A methionine in a surface loop, flanked by a tryptophan and a phenylalanine, marked the centre of the binding site on the target, a KTSC domain-containing protein from the Bacteroidota/Chlorobiota group. Variants of a 91-residue minibinder against this site were each compared with the reference, the best design up to that step. No affinities were measured: every structure and outcome here is a prediction.

Target sequence: MLKKKNDYSVIVYFEDGTSPKKWMFVHKLNGFKMFLNKEHPTWQYMNVYNRRTRAFMRQFKRDSFIPPFIQE

Starting binder sequence: MSKLEMLEEVRKGLDESTLEDGYYFIDGKFFEWYEENGLENMSDDERDKAYDKFFKKAIKKLRKKKKEHPNLGIDDALKLAFSENWIKDFN

Structure prediction before any mutation:
């Protein structure tokens, strides 16, 4: 079984005029959503990138189901 | 020692803060420090090493704040550790 290194880079966007914020080493996206809800409650959506290739993978809105990991 | 283990060692089971919240707080601060210092030209390996070093420094500051304020949860102690002018402390 391969070890998963689910390191995502994420840019988070806000509806209240706050500049986008970035994280470089996000592991589980559902845990990250919980963090955003607590510390950045006005967040609207996030763009998730493969940290190593920098390729865009997926966008999630605040009200989307967010899995812990994105399948390739 | 993993990053979550470093946070758990400081938390010592004394509060209900999730270790993931502390981890993501430090990650966001690393990006702020990274951009402020103009480090966009680092290789991926150099950036990963810089992040590990930054995280260990953040844990040292967190330990100091927990010692000064024993009753704070790690989330509040991290907010104190990253107060005004904190970027210079990490250079």
């Amino acid at each position: 079984m391969l070890k998963k290194k689910n390191d995502y880079s994420v840019i988070v966007y806000f509806e209240d005029g706050t500049s986008p914020k970035k994280w470089m080493f996000v592991h589980k996206l559902n845990g990250f959503k919980m963090f955003l809800n607590k510390e950045h409650p006005t967040w609207q959506y996030m763009n998730v990138y493969n940290r190593r290739t920098r390729a865009f993978m997926r966008q999630f809105k605040r009200d989307s189901f967010i899995p812990p990991f994105i399948q390739e | 020692m993993s990053k979550l283990e470093m946070l758990e060692e400081v938390r010592k089971g004394l509060d209900e803060s999730t270790l993931e919240d502390g981890y993501y707080f430090i990650d966001g601060k690393f990006f702020e420090w990274y951009e402020e210092n103009g480090l966009e030209n680092m290789s991926d390996d150099e950036r990963d090493k810089a992040y590990d070093k930054f995280f260990k420094k953040a844990i040292k500051k967190l330990r100091k704040k927990k010692k000064e304020h024993p009753n704070l949860g790690i989330d509040d102690a991290l907010k104190l550790a990253f107060s005004e002018n904190w970027i210079k402390d990490f250079n």

In the starting model, binder helix 2 lay along the target loop containing Met24 and Phe25 and reached the target helix bearing Phe32 and Phe35. Binder helix 3 met the same loop, and helix 4 formed a salt bridge with target Glu39.

## Step 1: E20R/D21P

The predicted affinity of the E20R/D21P variant sank far below that of the reference. In binder helix 2, Asp21 had rested against target Phe35 and formed a salt bridge with Lys38, while binder Glu20 had only grazed target Lys28 and Gly31. The variant could not be placed reliably on the target. Proline lacks both the charge and the backbone amide hydrogen of aspartate and may have disturbed the helix, but its effect could not be separated from that of the arginine.

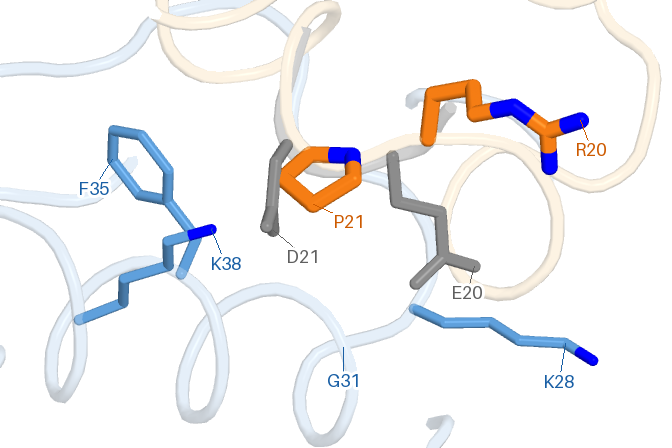
The E20R/D21P substitutions, with old side chains in gray, new ones in orange, and target Lys28, Gly31, Phe35 and Lys38 in blue. Only one of the repeated predictions is pictured each time, with dashes for its possible hydrogen bonds; only those that persist from model to model count as bonds in the text.

## Step 2: F30I

With F30I, the binder was expected to bind much less tightly. Phe30, in binder helix 2, had packed against target Met24, and with isoleucine there no dependable complex emerged. Hydrophobicity alone was apparently insufficient. A short, β-branched side chain probably could not reproduce the reach and flat face of the ring.

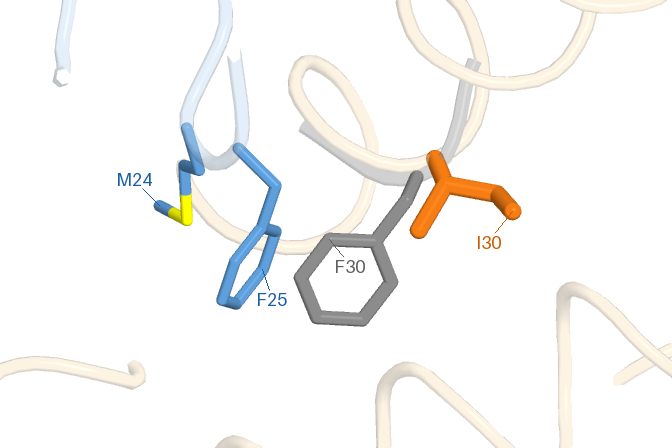
F30I, laid onto the earlier design's pose, beside target Met24 and Phe25.

## Step 3: R47E

With R47E in place, the modelled binder appeared to outbind the reference. Arg47, in binder helix 3, had touched target Met24 but held its positive charge close to target Arg51 and Arg54. Glutamate kept the methionine contact and formed salt bridges with those arginines. Turning repulsion into attraction probably outweighed the loss of a salt bridge between binder Glu35 and target Lys22. R47E was carried forward.

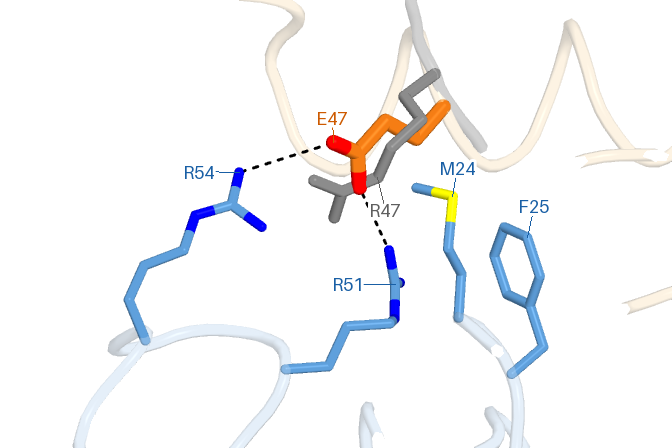
R47E with target Met24, Phe25, Arg51 and Arg54.

## Step 4: D27E/D44E

The computed affinity of the D27E/D44E variant fell far below that of the new reference. Each substitution lengthened an acidic side chain by one methylene group. In binder helix 2, Glu27 retained the aspartate's hydrogen bonds to the backbone of target Met24 and Phe25 but no longer packed against Met24. Binder loop residue 44 moved its salt bridge from target Arg54 to Arg52, and binder Glu47 also lost Arg54. Since charge was conserved, geometry was the likely problem, at either position or both.

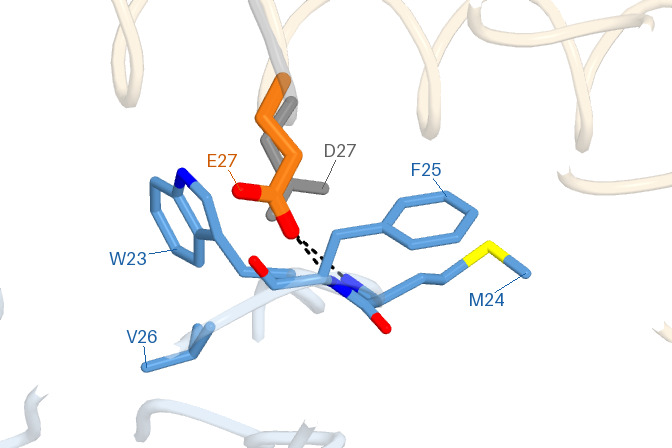
D27E with target Trp23, Met24, Phe25 and Val26.

## Step 5: D21W

With D21W, the binder was expected to bind about as tightly as the reference. Tryptophan gave up the salt bridge to target Lys38, but spread across Phe35, Lys38 and Glu39 and donated a hydrogen bond to Glu39. Elsewhere, binder Glu47 lost its pairing with target Arg54, while binder Asp75 no longer sat near the like charge of target Glu39. Gains and losses may have cancelled, and Asp21 was retained.

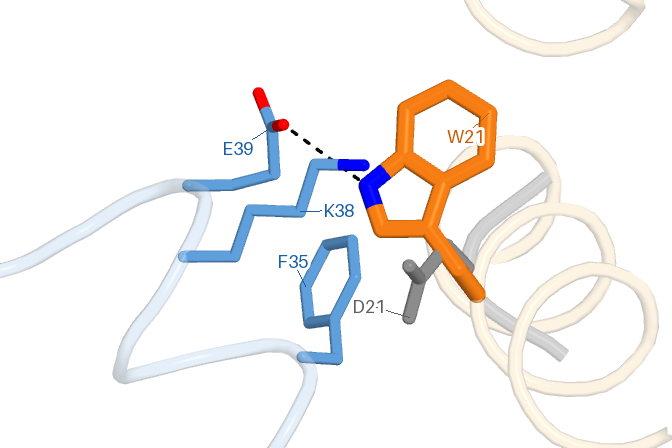
D21W with target Phe35, Lys38 and Glu39.

## Step 6: F30L/F31D

With F30L/F31D in place, the binder was predicted to underperform the reference by a wide margin. Both phenylalanines in binder helix 2 had touched target Met24. Leu30 now reached only target Phe25, and Asp31 only target Lys22. Uncovering the methionine plausibly cost more than a new salt bridge between binder Asp75 and target Lys38 could repay, although neither substitution was tested alone.

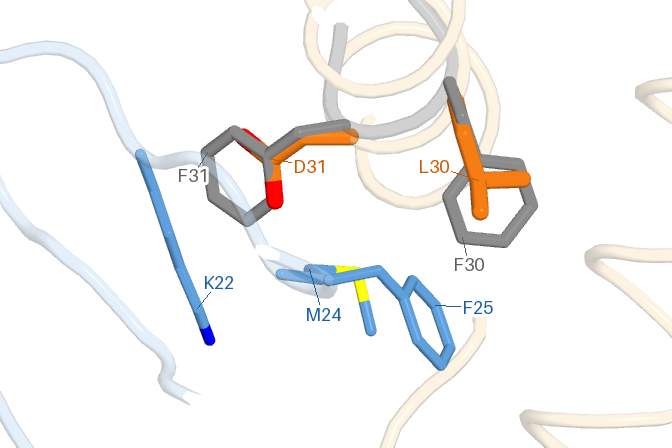
F30L/F31D with target Lys22, Met24 and Phe25.

## Step 7: E20K

The modelled affinity of the E20K variant dropped below that of the reference. Binder Glu20 had made only glancing contact with target Lys28 and Gly31, and lysine found no lasting partner, so direct contacts explained little. Longer-range repulsion was a possible cause, because the substitution brought positive charge toward a site already rich in lysine and arginine.

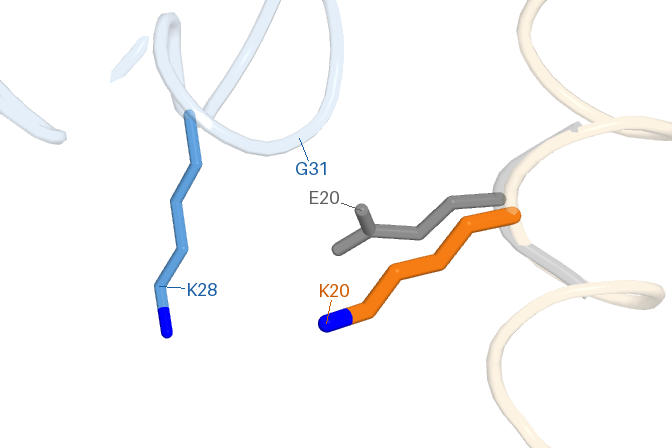
E20K with target Lys28 and Gly31.

## Step 8: D27F/F30V

With D27F/F30V, the binder was expected to bind far more weakly. Binder Asp27 had nestled against target Trp23, Met24 and Phe25 and hydrogen-bonded to the loop backbone, while binder Phe30 had covered Met24 and Phe25. The variant had no well-defined binding mode. A phenyl ring cannot replace a carboxylate's hydrogen bonds, and valine resembles the isoleucine of step 2, so either substitution could have been damaging.

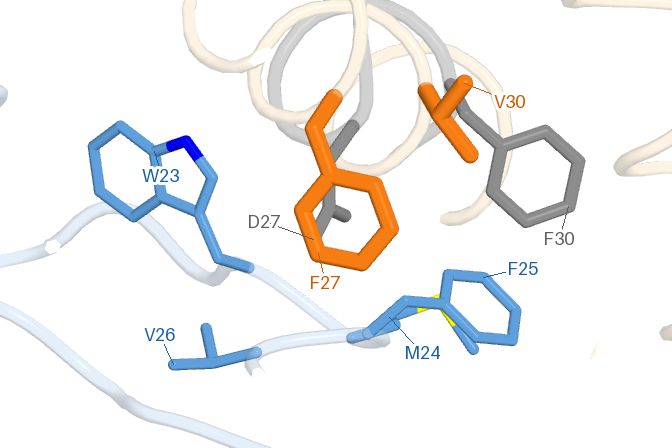
D27F/F30V, laid onto the earlier design's pose, with target Trp23, Met24, Phe25 and Val26.

## Step 9: E47F

With E47F in place, the modelled binder appeared to fall short of the reference. The ring lay against target Met24 and Phe25, but the salt bridges to Arg51 and Arg54 were gone. Binder Phe30 also lost contact with target Met24, while binder Asp75 paired with target Lys38. Taken with step 3, this suggested that position 47 benefited more from a complementary charge than from extra nonpolar surface.

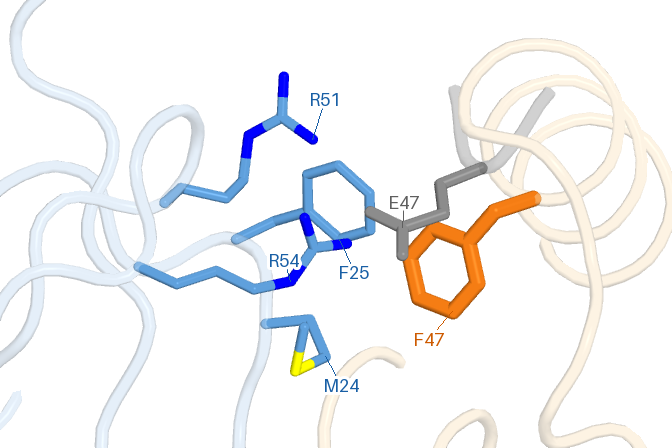
E47F with target Met24, Phe25, Arg51 and Arg54.

## Step 10: F31N/D44L

The predicted affinity of the F31N/D44L variant rose above that of the reference. Binder Asn31 lost the phenylalanine's contact with target Met24, but stayed against Lys22 and hydrogen-bonded to its backbone. Binder Leu44 surrendered the salt bridge to target Arg54, packed against Arg51 and Arg52, and hydrogen-bonded to Arg51 through its own backbone. Arginine has an aliphatic stem as well as a charged tip, which may explain why leucine suited this basic loop. The gain could not be assigned to either substitution alone, and both joined R47E in the reference.

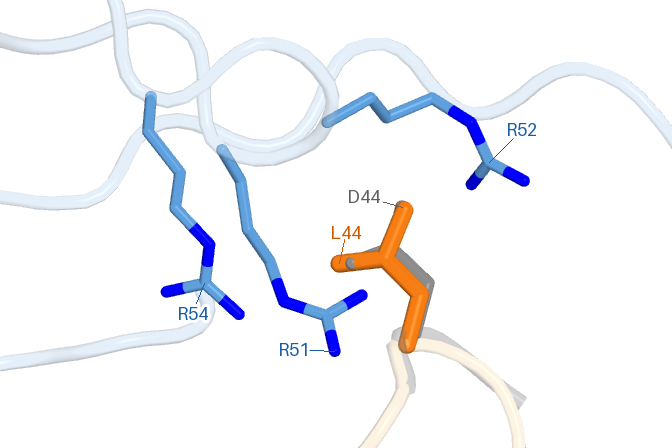
D44L with target Arg51, Arg52 and Arg54.

## Step 11: Y51F

With Y51F, the binder was expected to bind roughly as tightly as before. Either ring at this position in binder helix 3 rested on target Phe25, suggesting that the tyrosine hydroxyl contributed little. The reference kept Tyr51.

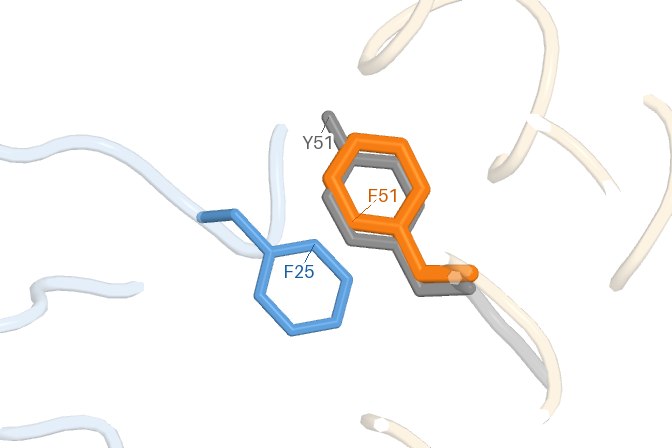
Y51F with target Phe25.

## Step 12: Y24I

With Y24I in place, the binder was predicted to lag far behind the reference. Tyr24, in binder helix 2, had settled among target Val26, Phe32 and Phe35. Its hydroxyl had hydrogen-bonded to the backbone of target Lys28, and its own backbone to target Trp23. The isoleucine variant gave no trustworthy complex, probably because the smaller side chain could neither fill this hydrophobic recess nor supply the polar tip.

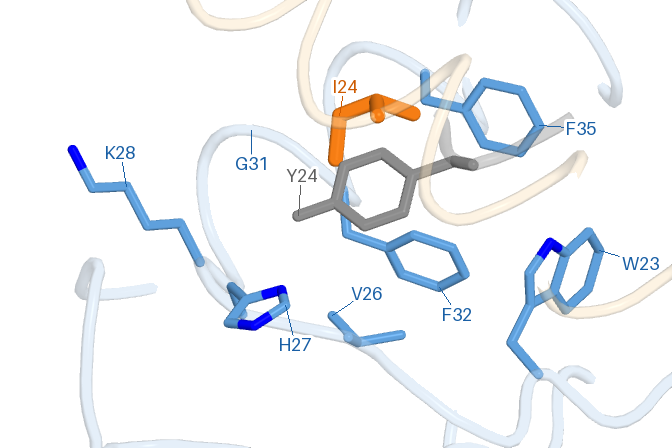
Y24I among target residues including Trp23, Val26, Lys28, Phe32 and Phe35.

## Step 13: N31E/Y34E

The computed affinity of the N31E/Y34E variant sank far below that of the reference. Binder Glu31 touched target Lys22 and Met24 and hydrogen-bonded to the backbone of Met24 instead of Lys22. One turn along helix 2, Tyr34 had leaned on target Met24, whereas Glu34 made no persistent contact.

The changes spread further. Binder Glu47 gained contact with target Phe25, but binder Asp21 left target Phe35, binder Phe30 left target Met24, and binder Leu44 lost its hydrogen bond to target Arg51. Adding carboxylates near the nonpolar methionine may have shifted the whole interface.

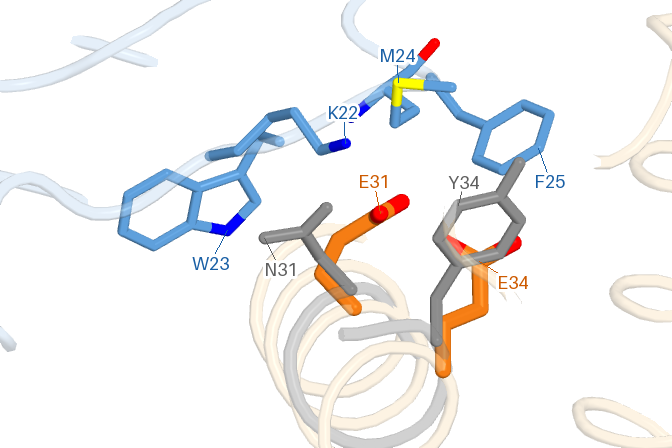
N31E/Y34E with target Lys22, Trp23, Met24 and Phe25.

## Step 14: Y34I/D75I

With Y34I/D75I, the binder was expected to bind more tightly. Binder Ile34 only brushed target Met24, against which the tyrosine had packed. In binder helix 4, Asp75 had lacked a consistent partner, and Ile75 just reached target Glu39. Such faint contacts did not explain the gain, though removing a negative charge near Glu39 may have helped. The result also suggested that loss of the tyrosine ring did not by itself account for step 13. Both substitutions were carried forward.

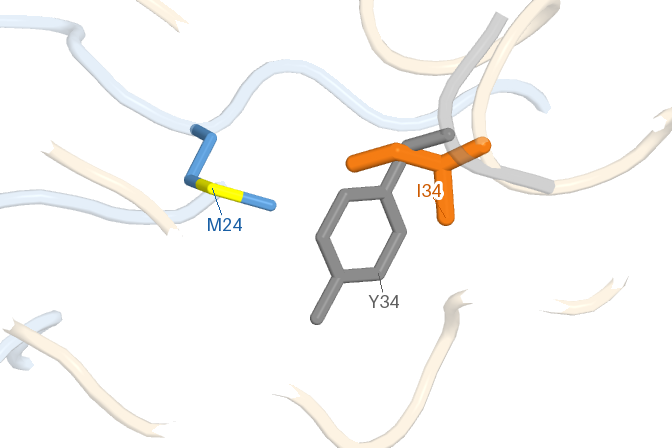
Y34I with target Met24.

## Step 15: Y51F

With Y51F placed in the updated design, the modelled binder appeared to match the reference. As in step 11, the contact with target Phe25 survived removal of the hydroxyl, and binder Tyr51 was retained.

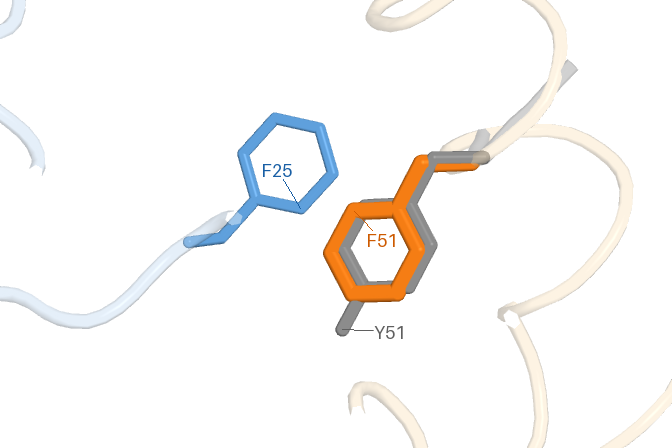
Y51F beside target Phe25.

## Step 16: E84G

The predicted affinity of the E84G variant stayed about level with that of the reference. Neither residue at this binder loop position engaged the target steadily. Binder Tyr23 lost a hydrogen bond to the backbone of target Phe25 at no evident cost. The substitution was not carried forward.

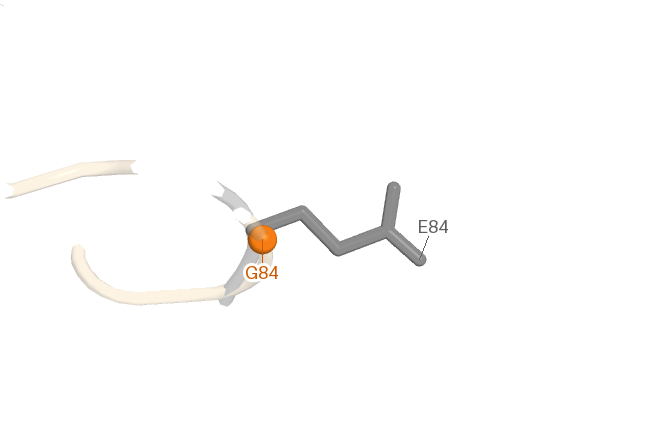
E84G, with no target residue near enough to be drawn.

## What the target asked of a binder

The best design was that of step 14, which carried F31N/Y34I/D44L/R47E/D75I. Its interface was modelled with confidence, and it was predicted to bind far better than the starting design.

Final binder sequence: MSKLEMLEEVRKGLDESTLEDGYYFIDGKFNEWIEENGLENMSLDEEDKAYDKFFKKAIKKLRKKKKEHPNLGIIDALKLAFSENWIKDFN

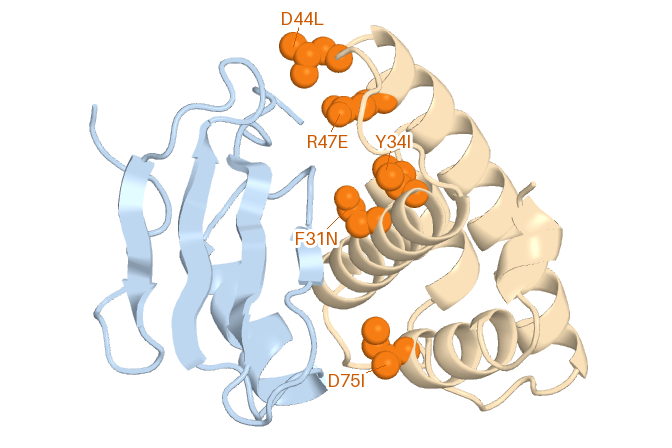
The final complex, with the target in pale blue, the binder in pale orange, and side chains that differ from the start as orange spheres.

The predictions favored a core built on binder helix 2. Tyr24 placed a ring among target Val26, Phe32 and Phe35 and a hydroxyl on the Lys28 backbone. Binder Asp27 offered a short carboxylate to the backbone of target Met24 and Phe25, while the rings of binder Tyr23 and Phe30, joined by Tyr51 from helix 3, gathered around Phe25. Phenylalanine served equally well at position 51, as did tryptophan in place of aspartate at position 21.

Around this core, the predictions favored an acid at binder position 47, facing target Arg51 and Arg54, over either a base or a ring. In the final model, binder Asp21, Glu32, Asp48 and Lys79 also paired with target Lys38, Lys21, Arg51 and Glu39, respectively. A small neutral amide at binder position 31 with leucine at 44 was preferred, as were isoleucines at 34 and 75, although each preference was established only as a pair.

The predictions disfavored isoleucine in place of the rings at binder positions 24 and 30, and positive charge at 20 or 47. Paired substitutions also cautioned against proline at 21, a longer or nonpolar side chain at 27, and acids at 31 or 34. Although the site was basic, negative charge appeared to help only where it was well placed.